Scientist: The target is a phytocyanin domain-containing protein from Acer.

Target sequence: MGLKFNKLAFVLVALALLETSTAWTEHVVGDSLGWVVPPGGATPYSYSTWAANYTFNVTDVLVFNFPSGRHDVAEVTKAAFDACNTTSPISRETNSPVNINLNSAGDHYYICTFNNHCARGQKLAINVTSVQSSQFRHQHCL

Starting minibinder: MSKAKKIIIKNEEDDEIYVFEINEDGVYLYYYDGEWERIFKISREDYREILKGYLKSGYEVEVVEE

Co-folded model of the target and the binder:
Amino acid sequence: MGLKFNKLAFVLVALALLETSTAWTEHVVGDSLGWVVPPGGATPYSYSTWAANYTFNVTDVLVFNFPSGRHDVAEVTKAAFDACNTTSPISRETNSPVNINLNSAGDHYYICTFNNHCARGQKLAINVTSVQSSQFRHQHCL
Amino acid sequence: MSKAKKIIIKNEEDDEIYVFEINEDGVYLYYYDGEWERIFKISREDYREILKGYLKSGYEVEVVEE
Repeated sequence: MGLKFNKLAFVLVALALLETSTAWTEHVVGDSLGWVVPPGGATPYSYSTWAANYTFNVTDVLVFNFPSGRHDVAEVTKAAFDACNTTSPISRETNSPVNINLNSAGDHYYICTFNNHCARGQKLAINVTSVQSSQFRHQHCL
Repeated sequence: MSKAKKIIIKNEEDDEIYVFEINEDGVYLYYYDGEWERIFKISREDYREILKGYLKSGYEVEVVEE
């Protein structure tokens, strides 16, 4: 009896540990707000405020939820981000939900290209760090 | 029926509606982006900051008391 109970508890804990020990995190941009023009145009629901609550690692995923046909997700240069220049994005995705894999460390910039949404605060800047950065950098560089 | 105060902000260009419902139990933000609806319970501090942002941006604000 005790052995069977202990084995079941061990299996359930092991399954839970497997689920919680994934190598990456999905970040739902804006949490339950999603990817929209932020209320009030800025703080406290700015995407910079949202981003400050998280750490972004290589292999993580950004998830952008929005109503189809009303927004998009464009990765842009810093200059385009600062100017809200929508004309030459690095990439553009229109079909919600948009999943963006974070494949490189460094600064990444995202805007909505619709209307004046970027100027109204629908823009996200993040810094991406390496996964277990010192260990992976050591392994990969060697 | 409890008296509720609603603050309504519309962006007609983008068909966006923001409704703050101030009740005895808190402030609720209803966000409408076309047919897409999101509902958040927010703090009174956040409500004041968001409303201040809309007023500063020149949005028209409609106040409704029921």

The structures and binding outcomes here are all computed predictions, with no measured affinities behind them.

How does the binder mutant N11S, V27I, D33Q compare with the starting baseline?

Colleague: It ranks about the same, so the baseline stays. Neither S11 nor I27 holds a steady contact. On strand 3, Q33 keeps aspartate's hydrogen bond to target H71 but, being neutral, loses the salt bridge to target R70.

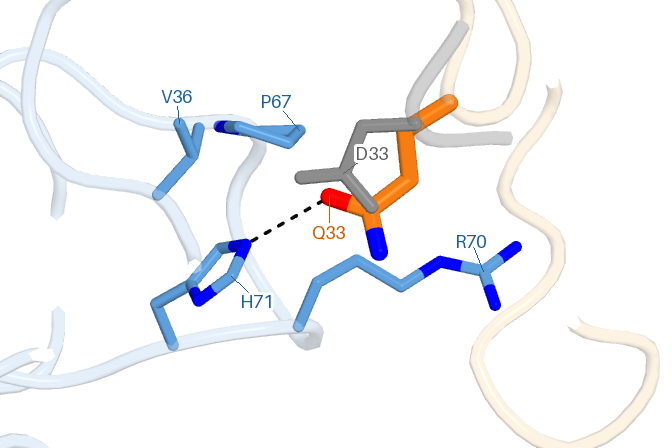
D33Q near target P67, R70 and H71, with the old side chain gray, the new one orange and target residues blue. Here and below, any dashes link polar atoms that lie close in one sampled model; some don't hold up in repeat predictions, and the text doesn't count them.

Scientist: What about D15E, Y54F and Y59F?

Colleague: That mutant ranks lower. In the baseline, D15 on strand 2 makes a backbone hydrogen bond with target R70, while helix residue Y54 and loop residue Y59 hydrogen-bond to target G40 and R120. Phenylalanine lacks their hydroxyl, but the mutant's placement is too uncertain to single out a cause.

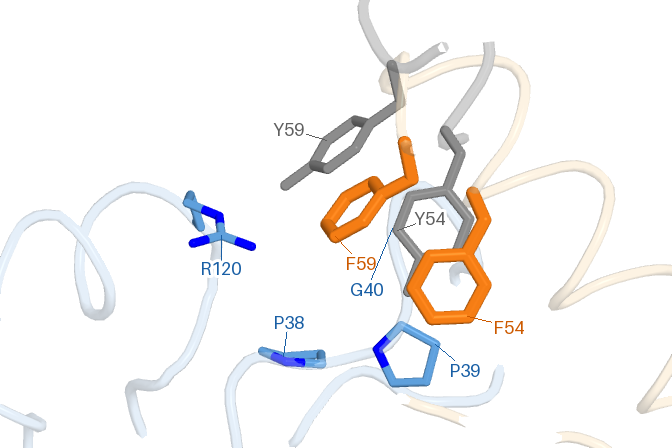
Y54F and Y59F with target P39, G40 and R120.

Scientist: And W36F, I50L and Y54F?

Colleague: Lower too, with no reliable docking. W36 on strand 4 normally lies against target V36, N65, F66 and P67, and the helix residues I50 and Y54 meet target P39 and G40. A smaller ring at 36 may cover less surface, though the changes can't be separated here.

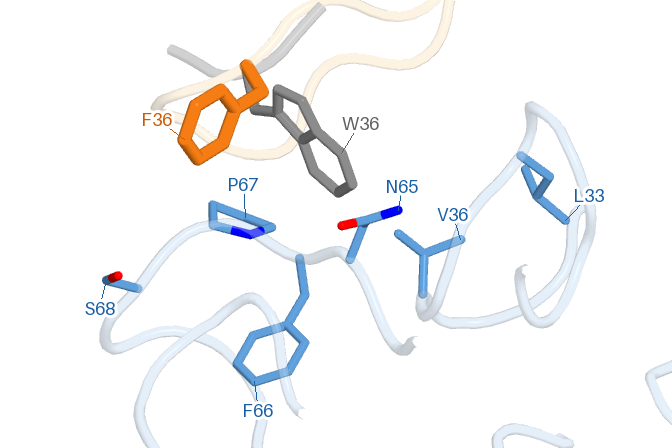
W36F laid onto the earlier pose, beside target V36, N65, F66 and P67.

Scientist: How do N11E, F40V and Y54F fare?

Colleague: They rank far higher, and all three enter the baseline. On strand 1, N11 only grazed target R120, whereas the longer, negative E11 rests against it. V40 on strand 4 gives up target S32 but keeps target L33, which binder Y31 now reaches too. F54 stays against target P39 and G40 without the hydrogen bond. No one change can take the credit.

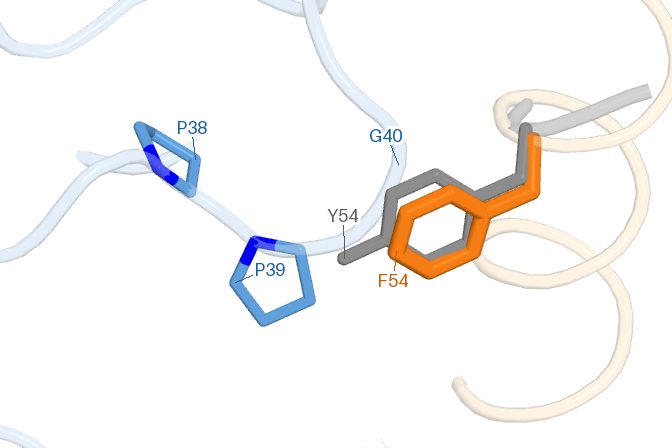
Y54F beside target P38, P39 and G40.

Scientist: What happens with E11D, Y31N and V40S?

Colleague: The mutant ranks far lower, and its position on the target is unresolved. Aspartate shortens the reach toward target R120. Y31 on strand 3 and V40 supplied nonpolar surface for target L33, which small polar residues would probably replace poorly.

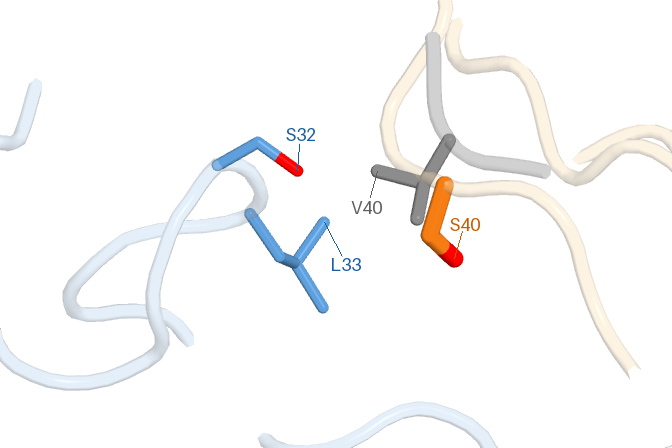
V40S laid onto the earlier pose, near target S32 and L33.

Scientist: And E11T alone?

Colleague: That ranks far lower. Threonine loses the contact with target R120, and binder D15 and D33 each lose an interaction with target R70. Glutamate's length, charge or both seem to matter here.

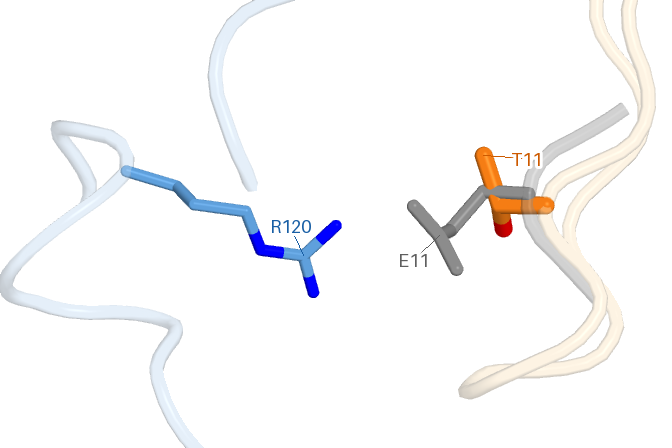
E11T with target R120.

Scientist: Where do W36L, R38T and Y59K land?

Colleague: Far lower, without a trustworthy binding arrangement. Leucine replaces the broad ring at 36. Threonine is probably too short to mimic R38 on strand 4, which touches target L33 and hydrogen-bonds to the backbone of target S32. Lysine puts positive charge near target R120. Any of these could contribute.

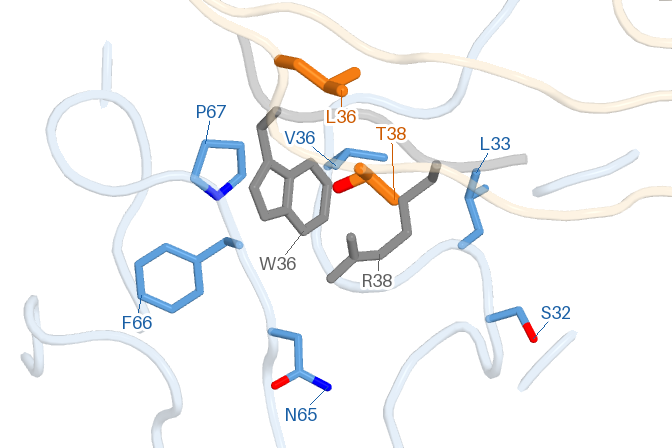
W36L and R38T with target S32, L33, V36, N65, F66 and P67.

Scientist: What of E11Q, R38Y and V40I?

Colleague: Together they rank far lower. Glutamine keeps the length but removes the charge facing target R120, while tyrosine and isoleucine alter the shape presented to target L33. With no dependable model of the complex, those explanations remain guesses.

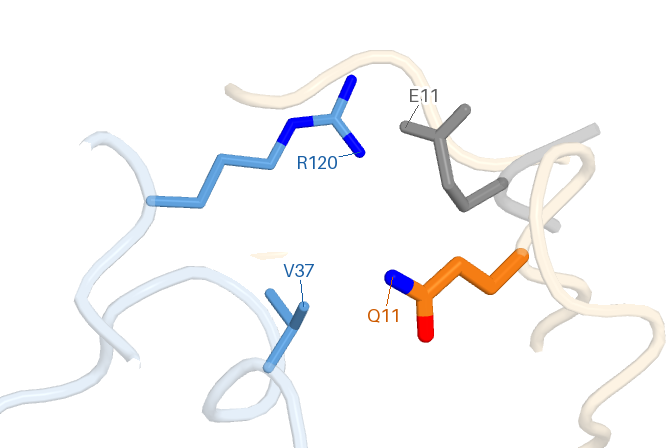
E11Q with target V37 and R120.

Scientist: What does W36F do by itself?

Colleague: It ranks lower. Phenylalanine keeps target P67 but loses target V36, N65 and F66, and binder Y31 slips off target L33. Binder R38 gains a hydrogen bond to that leucine's backbone, apparently too little to make up for the smaller ring.

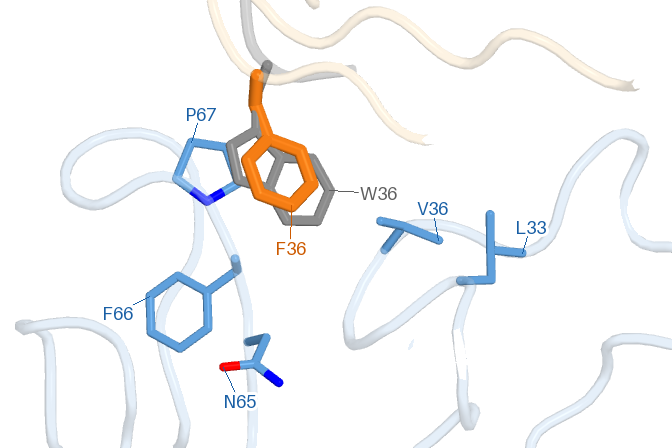
W36F beside target L33, V36, N65, F66 and P67.

Scientist: How about E16M, G34W and I50Y?

Colleague: This mutant ranks far lower. M16 on strand 2 loses glutamate's salt bridge to target R120, and binder D15 loses its backbone hydrogen bond with target R70. Yet W34, in a loop, now leans on that R70, and Y50 extends from target P39 to T43, P44 and Y45. The extra contact doesn't pay, perhaps because the bulk strains the fit.

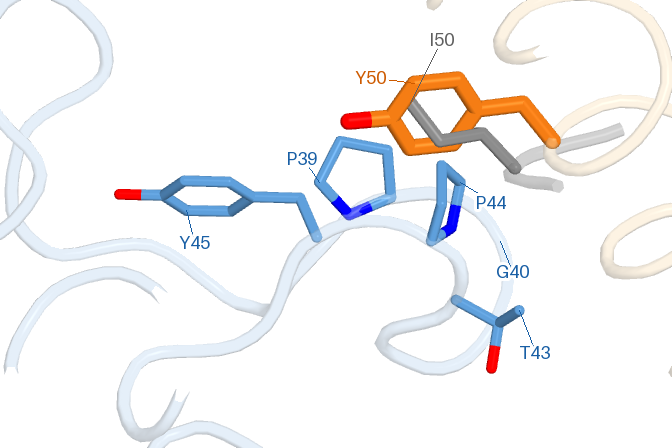
I50Y with target P39, T43, P44 and Y45.

Scientist: And D33Q on its own?

Colleague: It ranks higher and joins the baseline. Q33 lies along target P67, R70 and H71, keeping the hydrogen bond to H71. Its salt bridge is gone, but binder D15 now forms one with target R70 in place of its backbone bond. That handover may let a longer, neutral residue suit position 33. The earlier mutant containing D33Q showed no gain, so context seems to matter.

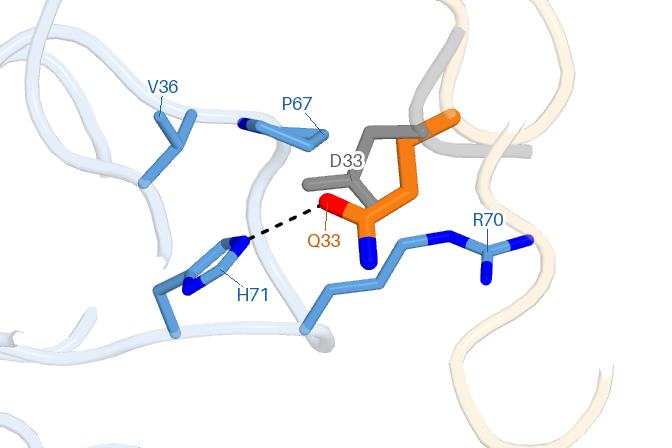
D33Q with target V36, P67, R70 and H71.

Scientist: What does E16I do?

Colleague: The rank hardly moves, so E16 stays. Isoleucine loses the salt bridge to target R120, but binder E11 forms one instead, which may compensate.

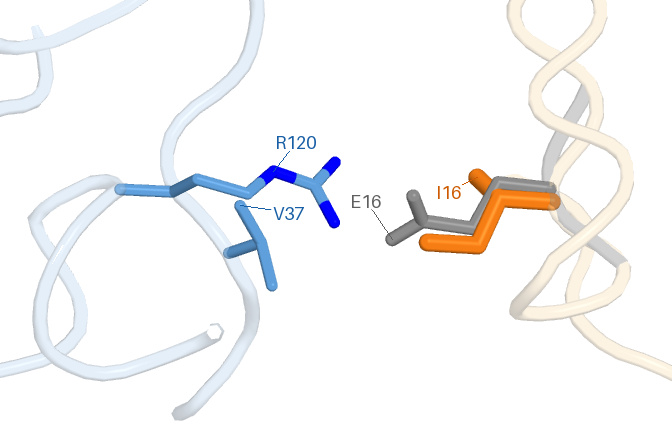
E16I near target V37 and R120.

Scientist: And I50V, in the helix?

Colleague: It ranks level with the baseline and isn't kept. Valine meets the same target P39, A42 and Y45, so isoleucine's extra carbon looks dispensable.

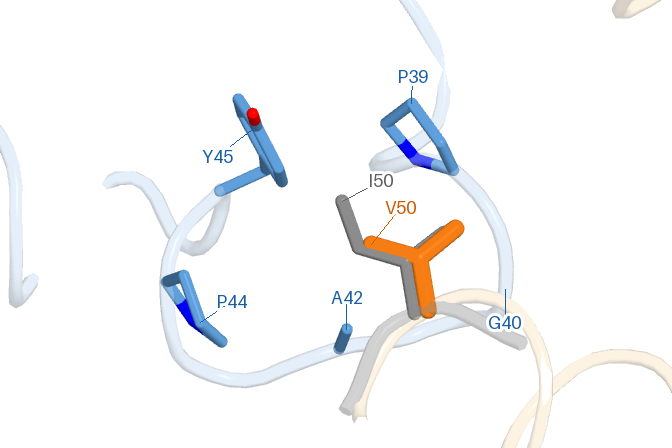
I50V with target P39, A42, P44 and Y45.

Scientist: What about Y18V, on strand 2?

Colleague: Far lower, and the binder no longer docks convincingly. Y18 lay against target P39. Aromatic rings stack well on proline, and valine probably can't provide that reach or flat face.

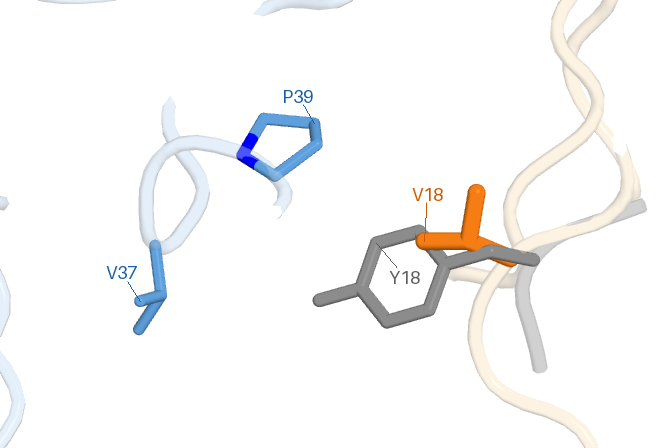
Y18V laid onto the earlier pose, near target V37 and P39.

Scientist: How do Y31L, W36V and I50F rank?

Colleague: Far lower. L31 keeps target V36 but loses target L33, and V36 on the binder retains only target P67. F50 reaches the same residues as isoleucine. Binder E11 takes over the salt bridge from E16, and binder R38 switches hydrogen-bond partners. The lost aromatic surface is a plausible cause, though it isn't isolated.

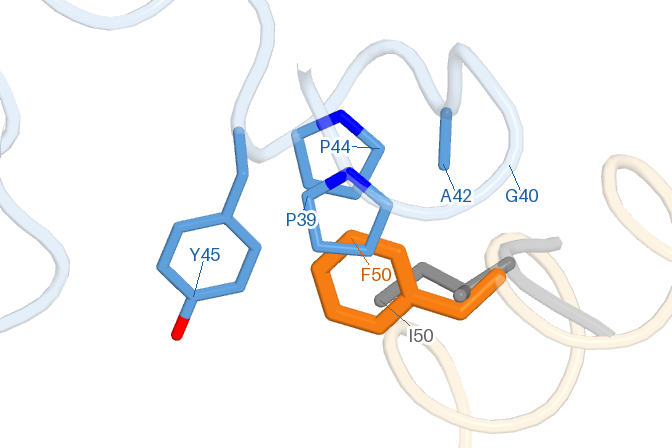
I50F with target P39, A42, P44 and Y45.

Scientist: And Y18W, I22F and Y31F?

Colleague: These rank higher, and all three go into the baseline. The larger W18 keeps target P39 and adds target L33, while F31 leaves that leucine and stays on target V36. F22 on strand 2, like the isoleucine it replaces, has no steady target contact. Tryptophan spanning two nonpolar residues could explain the gain, but the changes came together.

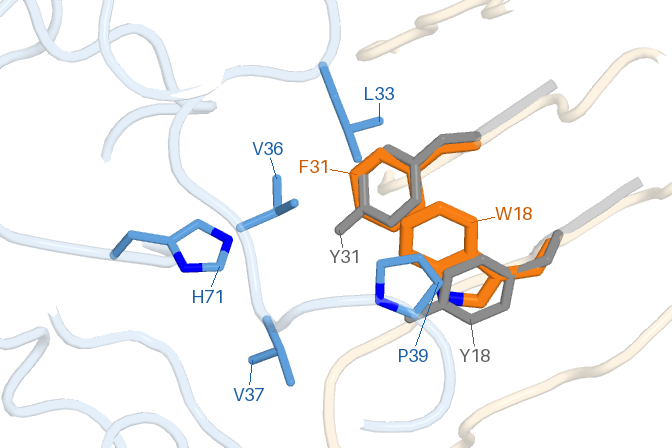
Y18W and Y31F with target L33, V36 and P39.

Scientist: What comes of I39Q, on strand 4?

Colleague: Much the same rank, so I39 stays. Either side chain only brushes target S32. Binder W18 picks up target V36, without evident benefit.

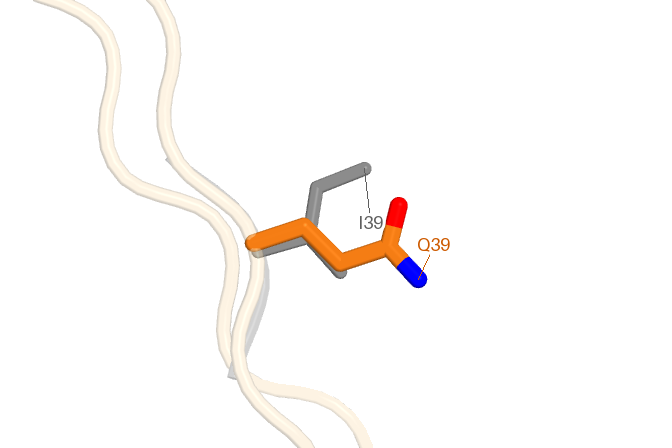
Close-up of I39Q, with no target residue near enough to draw.

Scientist: And K10R, on strand 1?

Colleague: The ranking is essentially unchanged, and K10 stays. Both residues are positive, and neither makes lasting contact with the target.

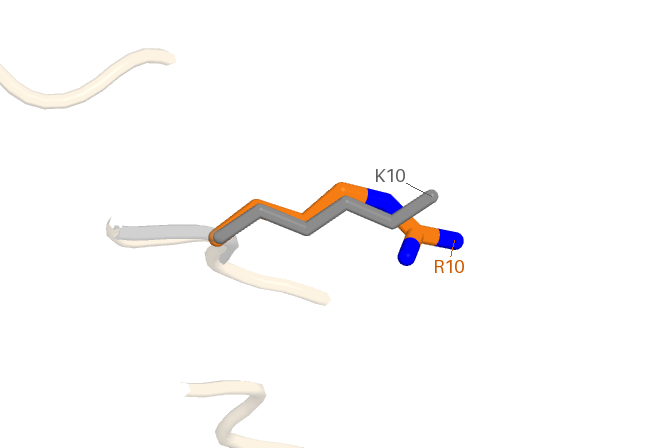
Close-up of K10R, with no target residue near enough to draw.

Scientist: Which design is best overall?

Colleague: The one carrying N11E, Y18W, I22F, Y31F, D33Q, F40V and Y54F. It ranks far higher than the start, and its interface is predicted with confidence.

Final sequence: MSKAKKIIIKEEEDDEIWVFEFNEDGVYLYFYQGEWERIVKISREDYREILKGFLKSGYEVEVVEE

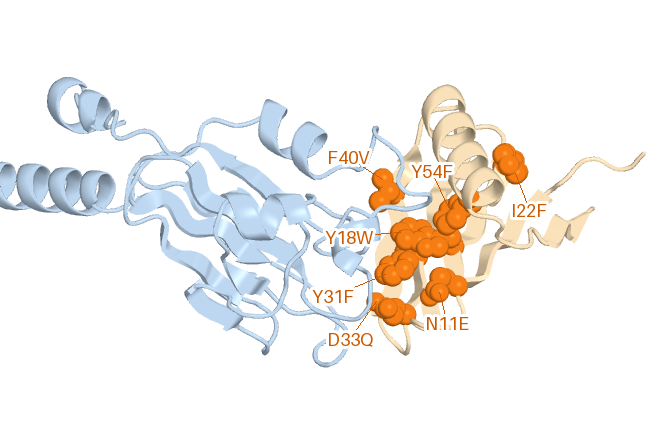
The final complex, with the target pale blue, the binder pale orange and side chains that differ from the start as orange spheres.

Scientist: So what does this target want from a binder?

Colleague: The predictions favor broad aromatic residues against its loops: binder W18 across target L33 and P39, and binder W36 against target N65, F66 and P67. Binder F31 covers target V36, and binder F54 meets target P39 and G40 without needing a hydroxyl. Compact nonpolar residues suit binder position 40, near target L33 and Y45, and position 50, near target P39, A42 and Y45.

They also favor acidic partners for the target's arginines. Binder D15 pairs with target R70, while binder D14 and E16 pair with target R120, and D14 also hydrogen-bonds to target N115 and H117. E16 looks replaceable when E11 can step in. Keep glutamate at 11, although it isn't among the final model's main contacts. Neutral Q33 on the binder hydrogen-bonds to target H71, and binder R38 to the backbone of target S32.

Avoid shrinking the rings at 18 and 36 or putting threonine at 11, since such changes rank lower even alone. Extra bulk at 34 and 50 appears only in combinations that rank far lower, so more contact by itself doesn't promise better predicted binding.